Supplementary Note: Mutations in a nanobody against a helix-turn-helix domain-containing protein

The target is a helix-turn-helix domain-containing protein from Mycobacteriales.

Target sequence, numbered sequentially: MTKHQTDTSAALDRIASSPTADVEDVAAVFGVGRSTGYAAVKAGEWPVIKVRGRVRIPTAWVREQLRLDVAEPAVAAG

Starting nanobody, also numbered sequentially rather than by an antibody scheme: EVQLQASGGGLVQAGGSLRLSCAASGSDFRIIVAAWYRQSPGKERELVAKSVVDRLTYADSVKGRFTISNDAAKNTVDLQMNSLKPEDTAVYYCNALVTLIRGGRLRFEDVWGQGTQVTVSS

This is the structural model for those sequences.
Amino acid sequence: MTKHQTDTSAALDRIASSPTADVEDVAAVFGVGRSTGYAAVKAGEWPVIKVRGRVRIPTAWVREQLRLDVAEPAVAAG
Amino acid sequence: EVQLQASGGGLVQAGGSLRLSCAASGSDFRIIVAAWYRQSPGKERELVAKSVVDRLTYADSVKGRFTISNDAAKNTVDLQMNSLKPEDTAVYYCNALVTLIRGGRLRFEDVWGQGTQVTVSS
């Protein structure tokens, strides 16, 4: 039996396995709409690179925002 | 801004079950990373369960017994704890990374709830 994978889950898989991602995939994993993602790109708020004339987002930056590769934050209580 | 309220702790016999709930409140936010941590007497705080989008990670000591679940529509993060052991006794803390829109800008906030005590008697 083939398991169904959600669109956001697939976007996260692509982000985890590739050096760059679509703006739409990044917006999905950040829980925002496509238009919010493109607005962030236009405003210079997300890093971009051009790949064959297309706008792509470096996935290292995305993983940093999601804290996928960094140590867990400390709890403030003593 | 965004606040987390943890609930559901209490006293339970070994072998029993307990469900912790963490409710997030605020406006114009989404939970994108959710976690439960615990700290028991005499031990370091440890990650118990973590959800990044829909990717789930568990501490080895709780695998097969605990289940984290997110409900984006309700803005809740639950931890179902089954087959509880005295070693699970701890204060449990929920944590979330949220995205929110303020002044037209996307922001990230790391938010913590207050602890809830879980005590498992033998």

All structures here are computed, and every reported effect rests on how a structure prediction model rates the interface, not on a binding measurement.

1. The F108→L mutant is predicted to bind the target just as the running best, here the starting nanobody, does. F108 lies in CDR3 and packs on the target's F30 and Q65. L108 meets the same two residues, although the binder's overall pose shifts. Leucine is also apolar, which probably lets it stand in for phenylalanine against F30. The starting nanobody remains the running best.

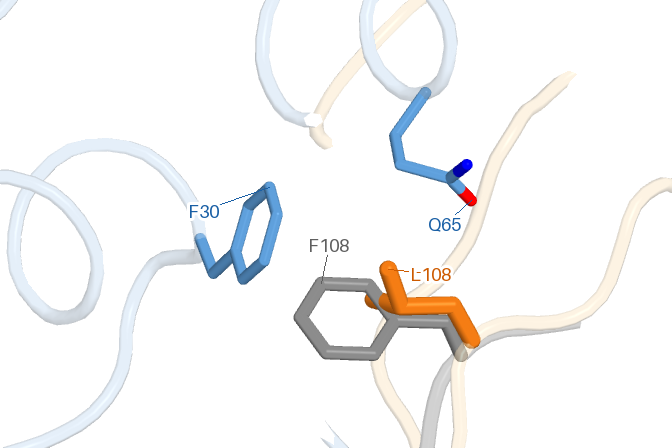
Close-up of F108→L with the old binder laid onto the new pose, showing the old side chain in gray, the new one in orange and target residues F30 and Q65 in blue. The close-ups each come from a single predicted structure, whose polar contacts are dashed; the discussion ignores those that don't recur across predictions.

2. The interaction between the target and the L97→Y variant is predicted to suffer. L97, in CDR3, makes only slight contact with the target's Q65 and L66. With tyrosine there, the model no longer places the binder with confidence, so no new contacts can be read. The likely reason is size: the larger ring may not fit where leucine only grazes the surface. The mutation is not kept.

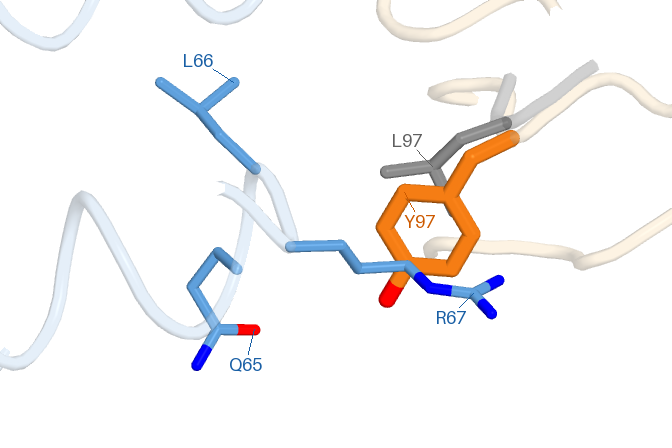
Close-up of L97→Y, with target residues Q65, L66 and R67.

3. Binding is evaluated for I32→L, which is predicted to hurt binding relative to the running best. I32 sits in CDR1 and packs on the target's F30 and L66, and L32 packs on the same pair. Elsewhere, the binder's R105 gains a contact with the target's E45. These contacts do not explain the loss. The two side chains are equal in size but branch differently, so shape may matter here. I32 stays.

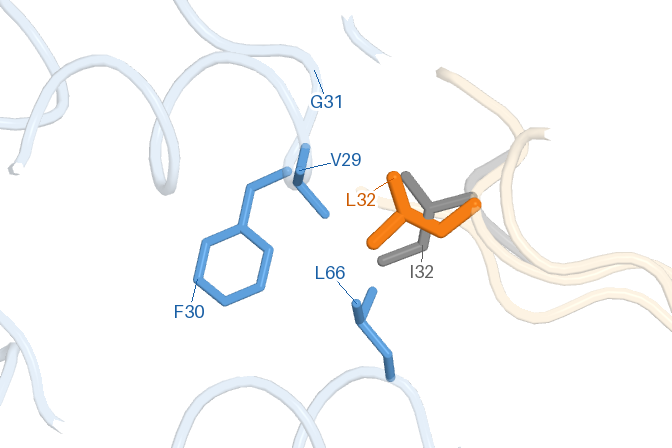
Close-up of I32→L, with target residues V29, F30, G31 and L66.

4. The D110→E mutant is predicted to bind the target less avidly than the running best. D110, in CDR3, packs on the target's R67 and forms a salt bridge with it. E110 keeps the negative charge but makes no lasting contact with the target, while the binder's R105 comes to rest against E45. The extra length of glutamate probably disturbs the pairing with R67, which would mean that charge alone is not enough. D110 is retained.

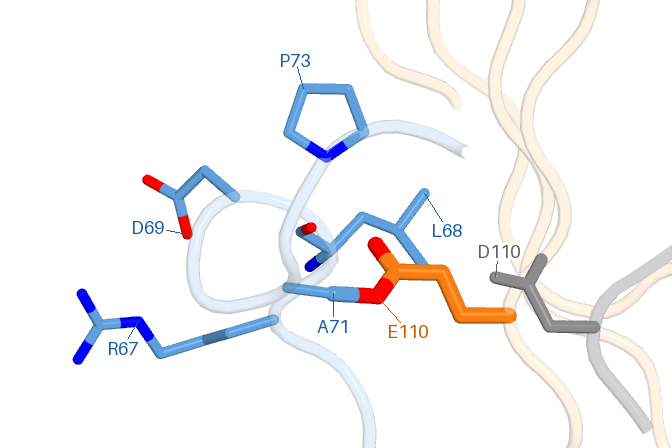
Close-up of D110→E, with target residues R67, L68, D69, A71 and P73.

5. The interaction between the target and the L97→F variant is predicted to suffer badly. This is the CDR3 position that touches the target's Q65 and L66 only lightly. As with tyrosine, the model gives no confident placement, and the contacts of F97 cannot be read. Phenylalanine lacks tyrosine's hydroxyl, so the shared problem is more likely the bulk of the aromatic ring than its polarity. L97 remains in the running best.

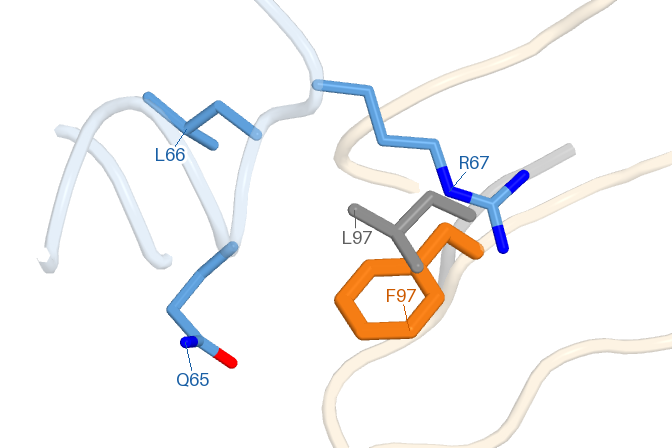
Close-up of L97→F, with target residues Q65, L66 and R67.

6. Binding is evaluated for R55→N, which is predicted neither to help nor to hurt binding. R55, in CDR2, packs on the target's L12 and forms a salt bridge with D13, both on a helix near the target's N-terminus. N55 is shorter and uncharged, and it makes only marginal contact with L12 and L68. The salt bridge therefore seems to contribute little in this background, perhaps because it lies in the open, where water competes for the charges. R55 is kept.

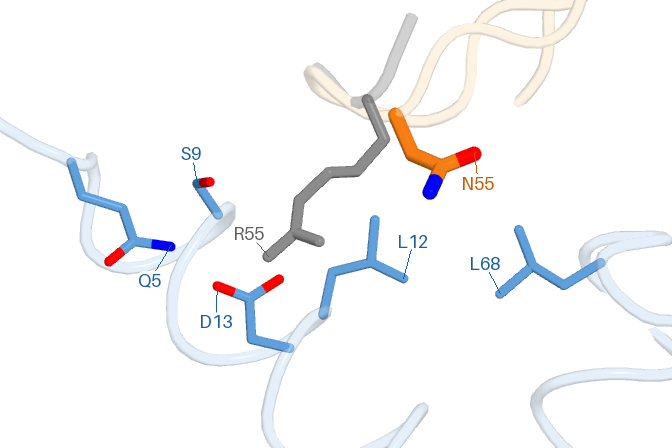
Close-up of R55→N, with target residues Q5, S9, L12, D13 and L68.

7. The I101→R mutant is predicted to bind the target less avidly than the running best. I101, in CDR3, just reaches the target's T36. R101 forms a hydrogen bond to that residue, yet the prediction still falls. The new contact does not account for this; one possibility is that placing a long, charged side chain costs more than a single hydrogen bond returns. The running best keeps I101.

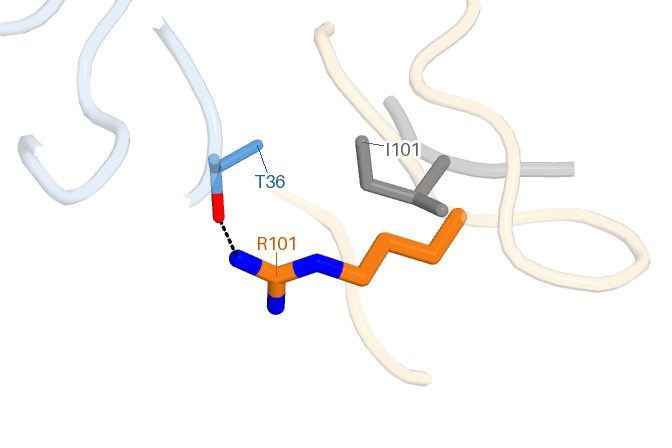
Close-up of I101→R, with target residue T36.

8. The interaction between the target and the L106→F variant is predicted to benefit. L106, in CDR3, packs on the target's F30 and V32. F106 packs on V32 and W46, while the binder's R30 loses its hydrogen bond to the backbone of G31. The gain probably reflects the larger aromatic surface that phenylalanine offers to W46. L106→F is carried forward, and the design containing it becomes the running best.

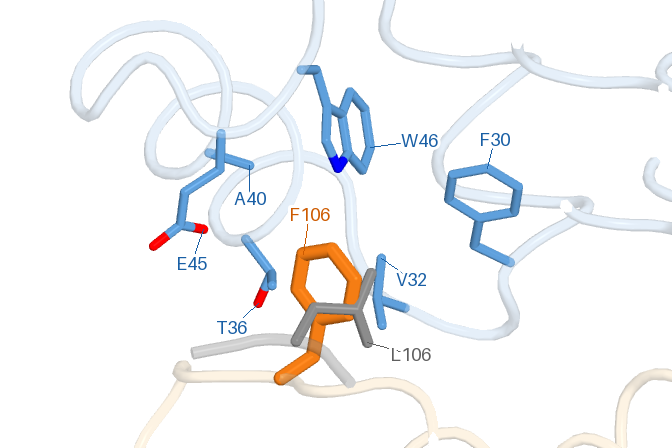
Close-up of L106→F, with target residues F30, V32, T36, A40, E45 and W46.

9. Binding is evaluated for T99→L, made alongside F106, and it is predicted to hurt binding severely. T99, in CDR3, has a side chain that hydrogen-bonds to the backbone of the target's F30. L99 only brushes F30 and V32. Several contacts appear elsewhere: the binder's R30 bonds to the backbone of G31, V53 packs on V29 and D54 packs on S9. They do not make up the difference. Leucine cannot form a side-chain hydrogen bond, which is the likeliest reason for the loss. T99 stays.

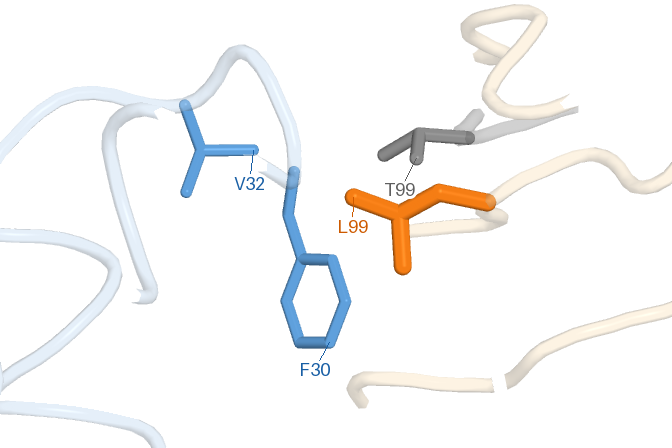
Close-up of T99→L, with target residues F30 and V32.

10. The L97→V mutant is predicted to bind the target more avidly than the running best. In the F106 background, L97 makes faint contact with the target's Q65 and R67, whereas V97 packs on R67. Three other binder residues gain contacts: R30 bonds to the backbone of G31, V33 packs on R67 and T99 packs on F30. Valine is smaller than leucine, and may let the binder settle more closely. L97→V is carried forward, so the running best now holds both F106 and V97.

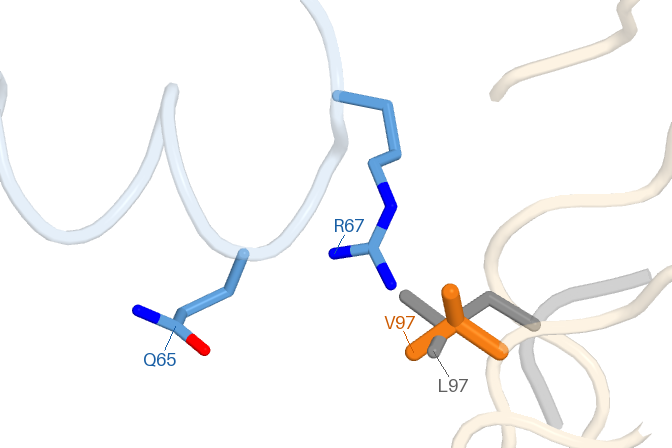
Close-up of L97→V, with target residues Q65 and R67.

11. The interaction between the target and the D54→E variant is predicted to suffer. D54, in CDR2, hydrogen-bonds to the target's S9. E54 has the same charge and one more carbon in its side chain, but it holds no stable contact with the target. The added length probably spoils the fit to S9. D54 is retained.

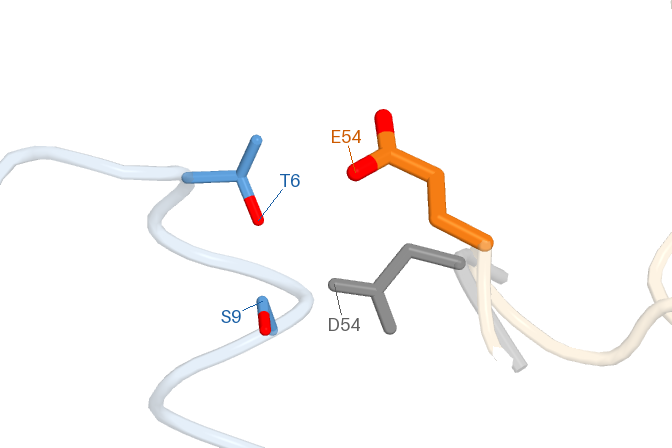
Close-up of D54→E, with target residues T6 and S9.

12. Binding is evaluated for R55→G, which is predicted to hurt binding severely. In the running best, R55 hydrogen-bonds to the target's S9, packs on L12 and forms a salt bridge with D13. G55 has no side chain and makes no lasting contact. Asparagine at this position cost nothing in the starting nanobody, so the harm may come from removing the side chain altogether, although the two mutations were tried in different backgrounds. R55 remains.

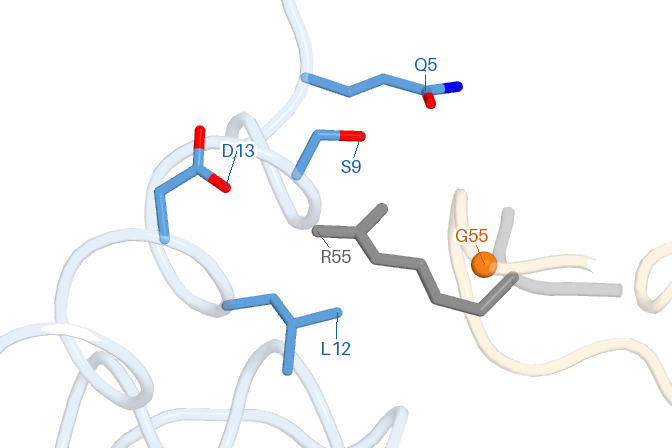
Close-up of R55→G, with target residues Q5, S9, L12 and D13.

13. The F108→Y mutant is predicted to bind the target far less avidly than the running best. F108 now packs on the target's F30, W61 and Q65, and Y108 keeps only Q65. The binder's N95 gains a hydrogen bond to R67, while R30 loses its bond to the backbone of G31 and V33 loses its packing on R67. Tyrosine differs from phenylalanine by one hydroxyl, and that polar group is probably unwelcome beside F30 and W61. F108 is kept.

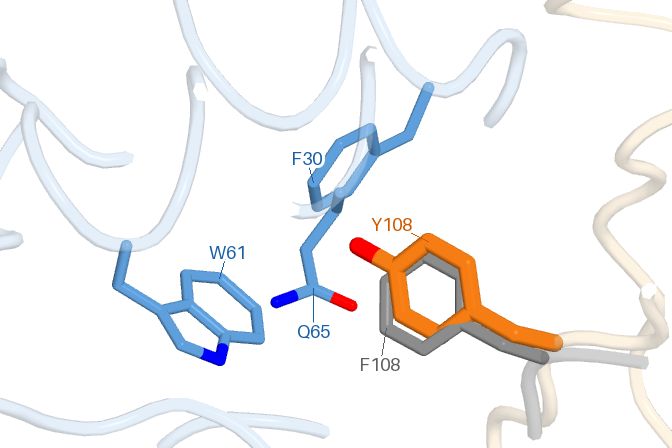
Close-up of F108→Y, with target residues F30, W61 and Q65.

14. The interaction between the target and the F106→L variant is predicted to suffer badly. This mutation restores the starting residue, now beside V97. F106 packs on the target's F30, V32 and W46, and its backbone hydrogen-bonds to E45. L106 retains V32 and W46 but loses F30 and the backbone bond, and the binder's V33 no longer packs on R67. Leucine's smaller, non-aromatic side chain probably fills this site less well. F106 stays in the running best.

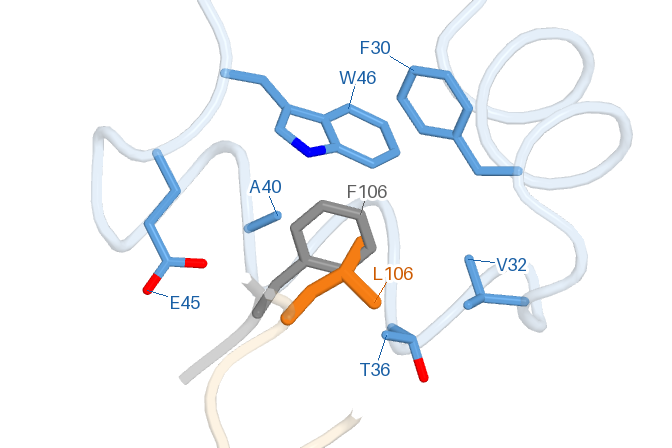
Close-up of F106→L, with target residues F30, V32, T36, A40, E45 and W46.

15. Binding is evaluated for V33→A, which is predicted to hurt binding severely. V33, in CDR1, packs on the target's L66 and R67. A33 is smaller and has only a weak contact with L66. The lost apolar surface is the probable cause. V33 is retained.

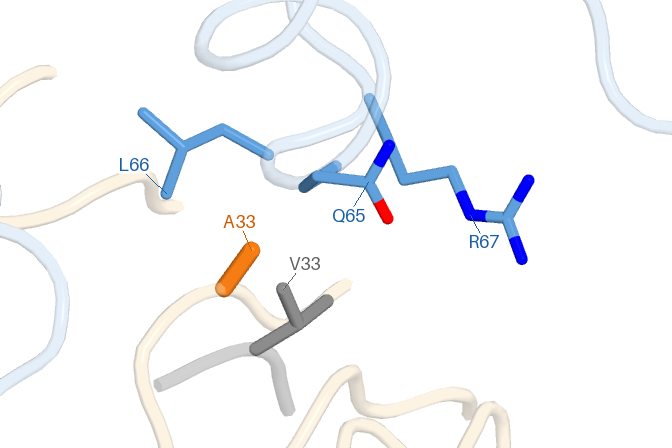
Close-up of V33→A, with target residues Q65, L66 and R67.

16. The R30→Q mutant is predicted to bind the target just as the running best does. R30, in CDR1, packs on the target's G31 and hydrogen-bonds to its backbone. Q30 keeps the packing but not the hydrogen bond. Neither that bond nor the positive charge therefore seems to matter much here. With no gain predicted, the running best keeps R30.

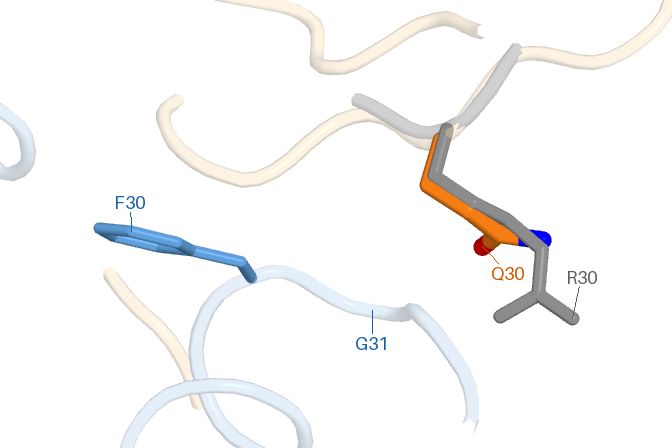
Close-up of R30→Q, with target residues F30 and G31.

17. The interaction between the target and the V33→N variant is predicted to suffer. V33 packs on the target's L66 and R67. N33 still packs on R67 and adds a hydrogen bond to the backbone of L66, but the prediction is worse all the same. Asparagine is polar, and the loss of apolar contact with L66 probably outweighs the new bond. V33 stays.

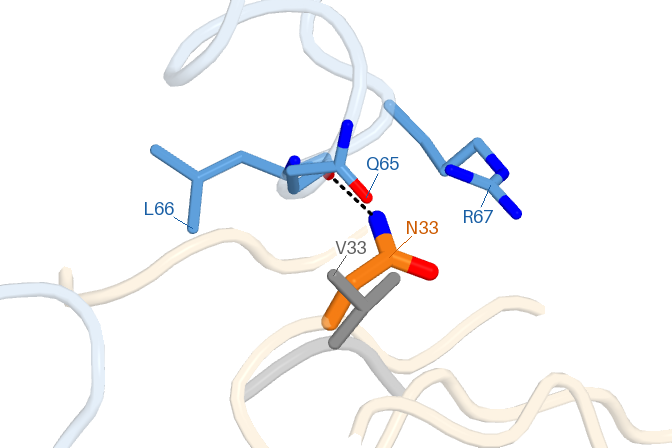
Close-up of V33→N, with target residues Q65, L66 and R67.

18. Binding is evaluated for Y58→L, which is predicted neither to help nor to hurt binding. Y58 belongs to CDR2 but has no lasting contact with the target, and neither does L58. A position this far from the target would be expected to have little direct influence. The running best is unchanged.

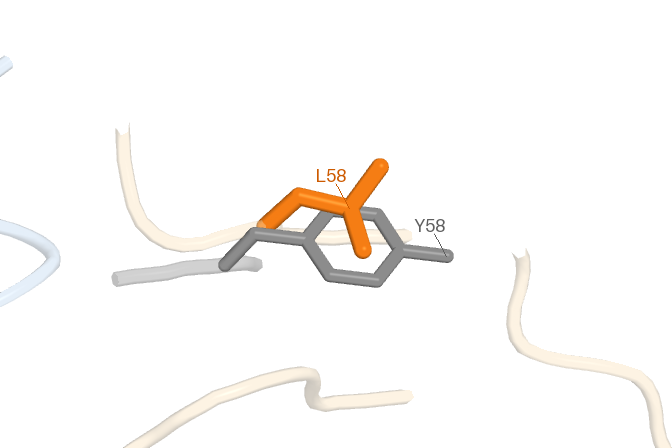
Close-up of Y58→L, where no target residue is close enough to be drawn.

19. The V97→Y mutant is predicted to bind the target less avidly than the running best. V97 packs on the target's R67. Y97 packs on both Q65 and R67 and hydrogen-bonds to Q65, so the listed contacts increase while the prediction falls. They do not explain the result, though tyrosine's bulk may strain the surrounding loop. V97 is retained.

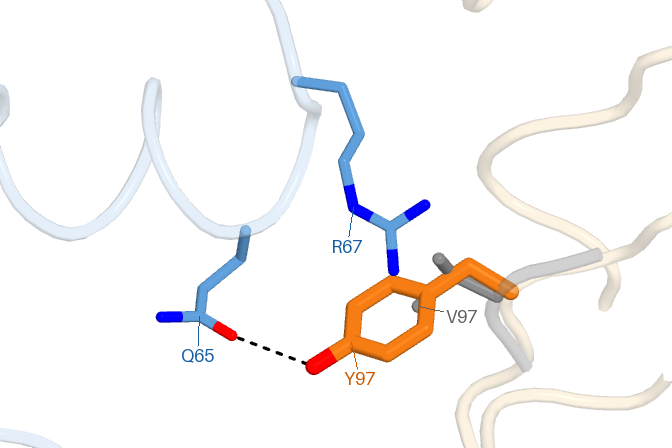
Close-up of V97→Y, with target residues Q65 and R67.

The overall best design carries two mutations, L106→F and L97→V, and is predicted to bind far more avidly than the starting nanobody. Its sequence is: EVQLQASGGGLVQAGGSLRLSCAASGSDFRIIVAAWYRQSPGKERELVAKSVVDRLTYADSVKGRFTISNDAAKNTVDLQMNSLKPEDTAVYYCNAVVTLIRGGRFRFEDVWGQGTQVTVSS

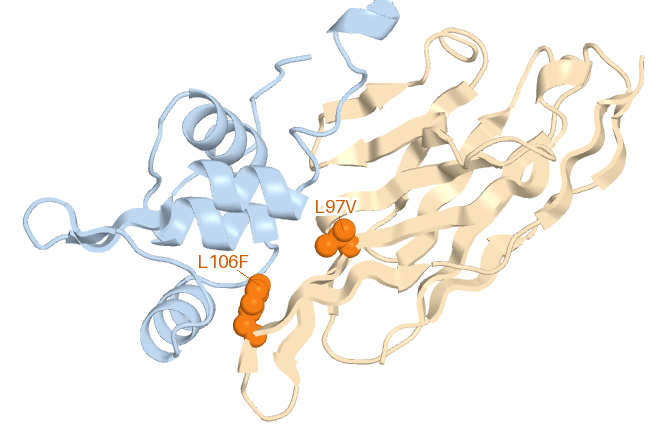
The whole final complex, with the target in pale blue, the binder in pale orange and the side chains that differ from the start as orange spheres.

What this target wants from a binder, as far as the predictions show, is an apolar centre held in place by a few well-fitted polar contacts. The centre lies around the target's F30, V32, W46, W61 and L66. Position 106 favors phenylalanine over leucine in both backgrounds tested. Position 108 favors an apolar side chain: leucine matches phenylalanine in the starting nanobody, while tyrosine is much worse in the later one. Position 33 favors valine, since alanine is too small and asparagine too polar, and position 32 favors isoleucine over leucine for reasons the contacts leave open.

Position 97, next to R67, favors a small apolar side chain. Valine is better than leucine, and aromatic rings lower the prediction each time, even when they add contacts.

Among the polar positions, T99 appears to need its hydrogen bond to the backbone of F30. D54, facing S9, and D110, facing R67, both favor aspartate over the longer glutamate. Position 55 tolerates asparagine in one background but not glycine in another, so a side chain there seems advisable, while the need for arginine itself is unsettled. R30 can become glutamine and Y58 can become leucine at no predicted cost. K50, which bonds to the backbone of R67, and R105, which pairs with E45, also belong to the final interface, but neither was varied.

The predictions favor avoiding bulk at position 97, polar groups among the apolar contacts, and lengthened acids where aspartate already fits. They also caution against counting contacts: I101→R, V33→N and V97→Y each gain a hydrogen bond, and each is predicted to bind less well.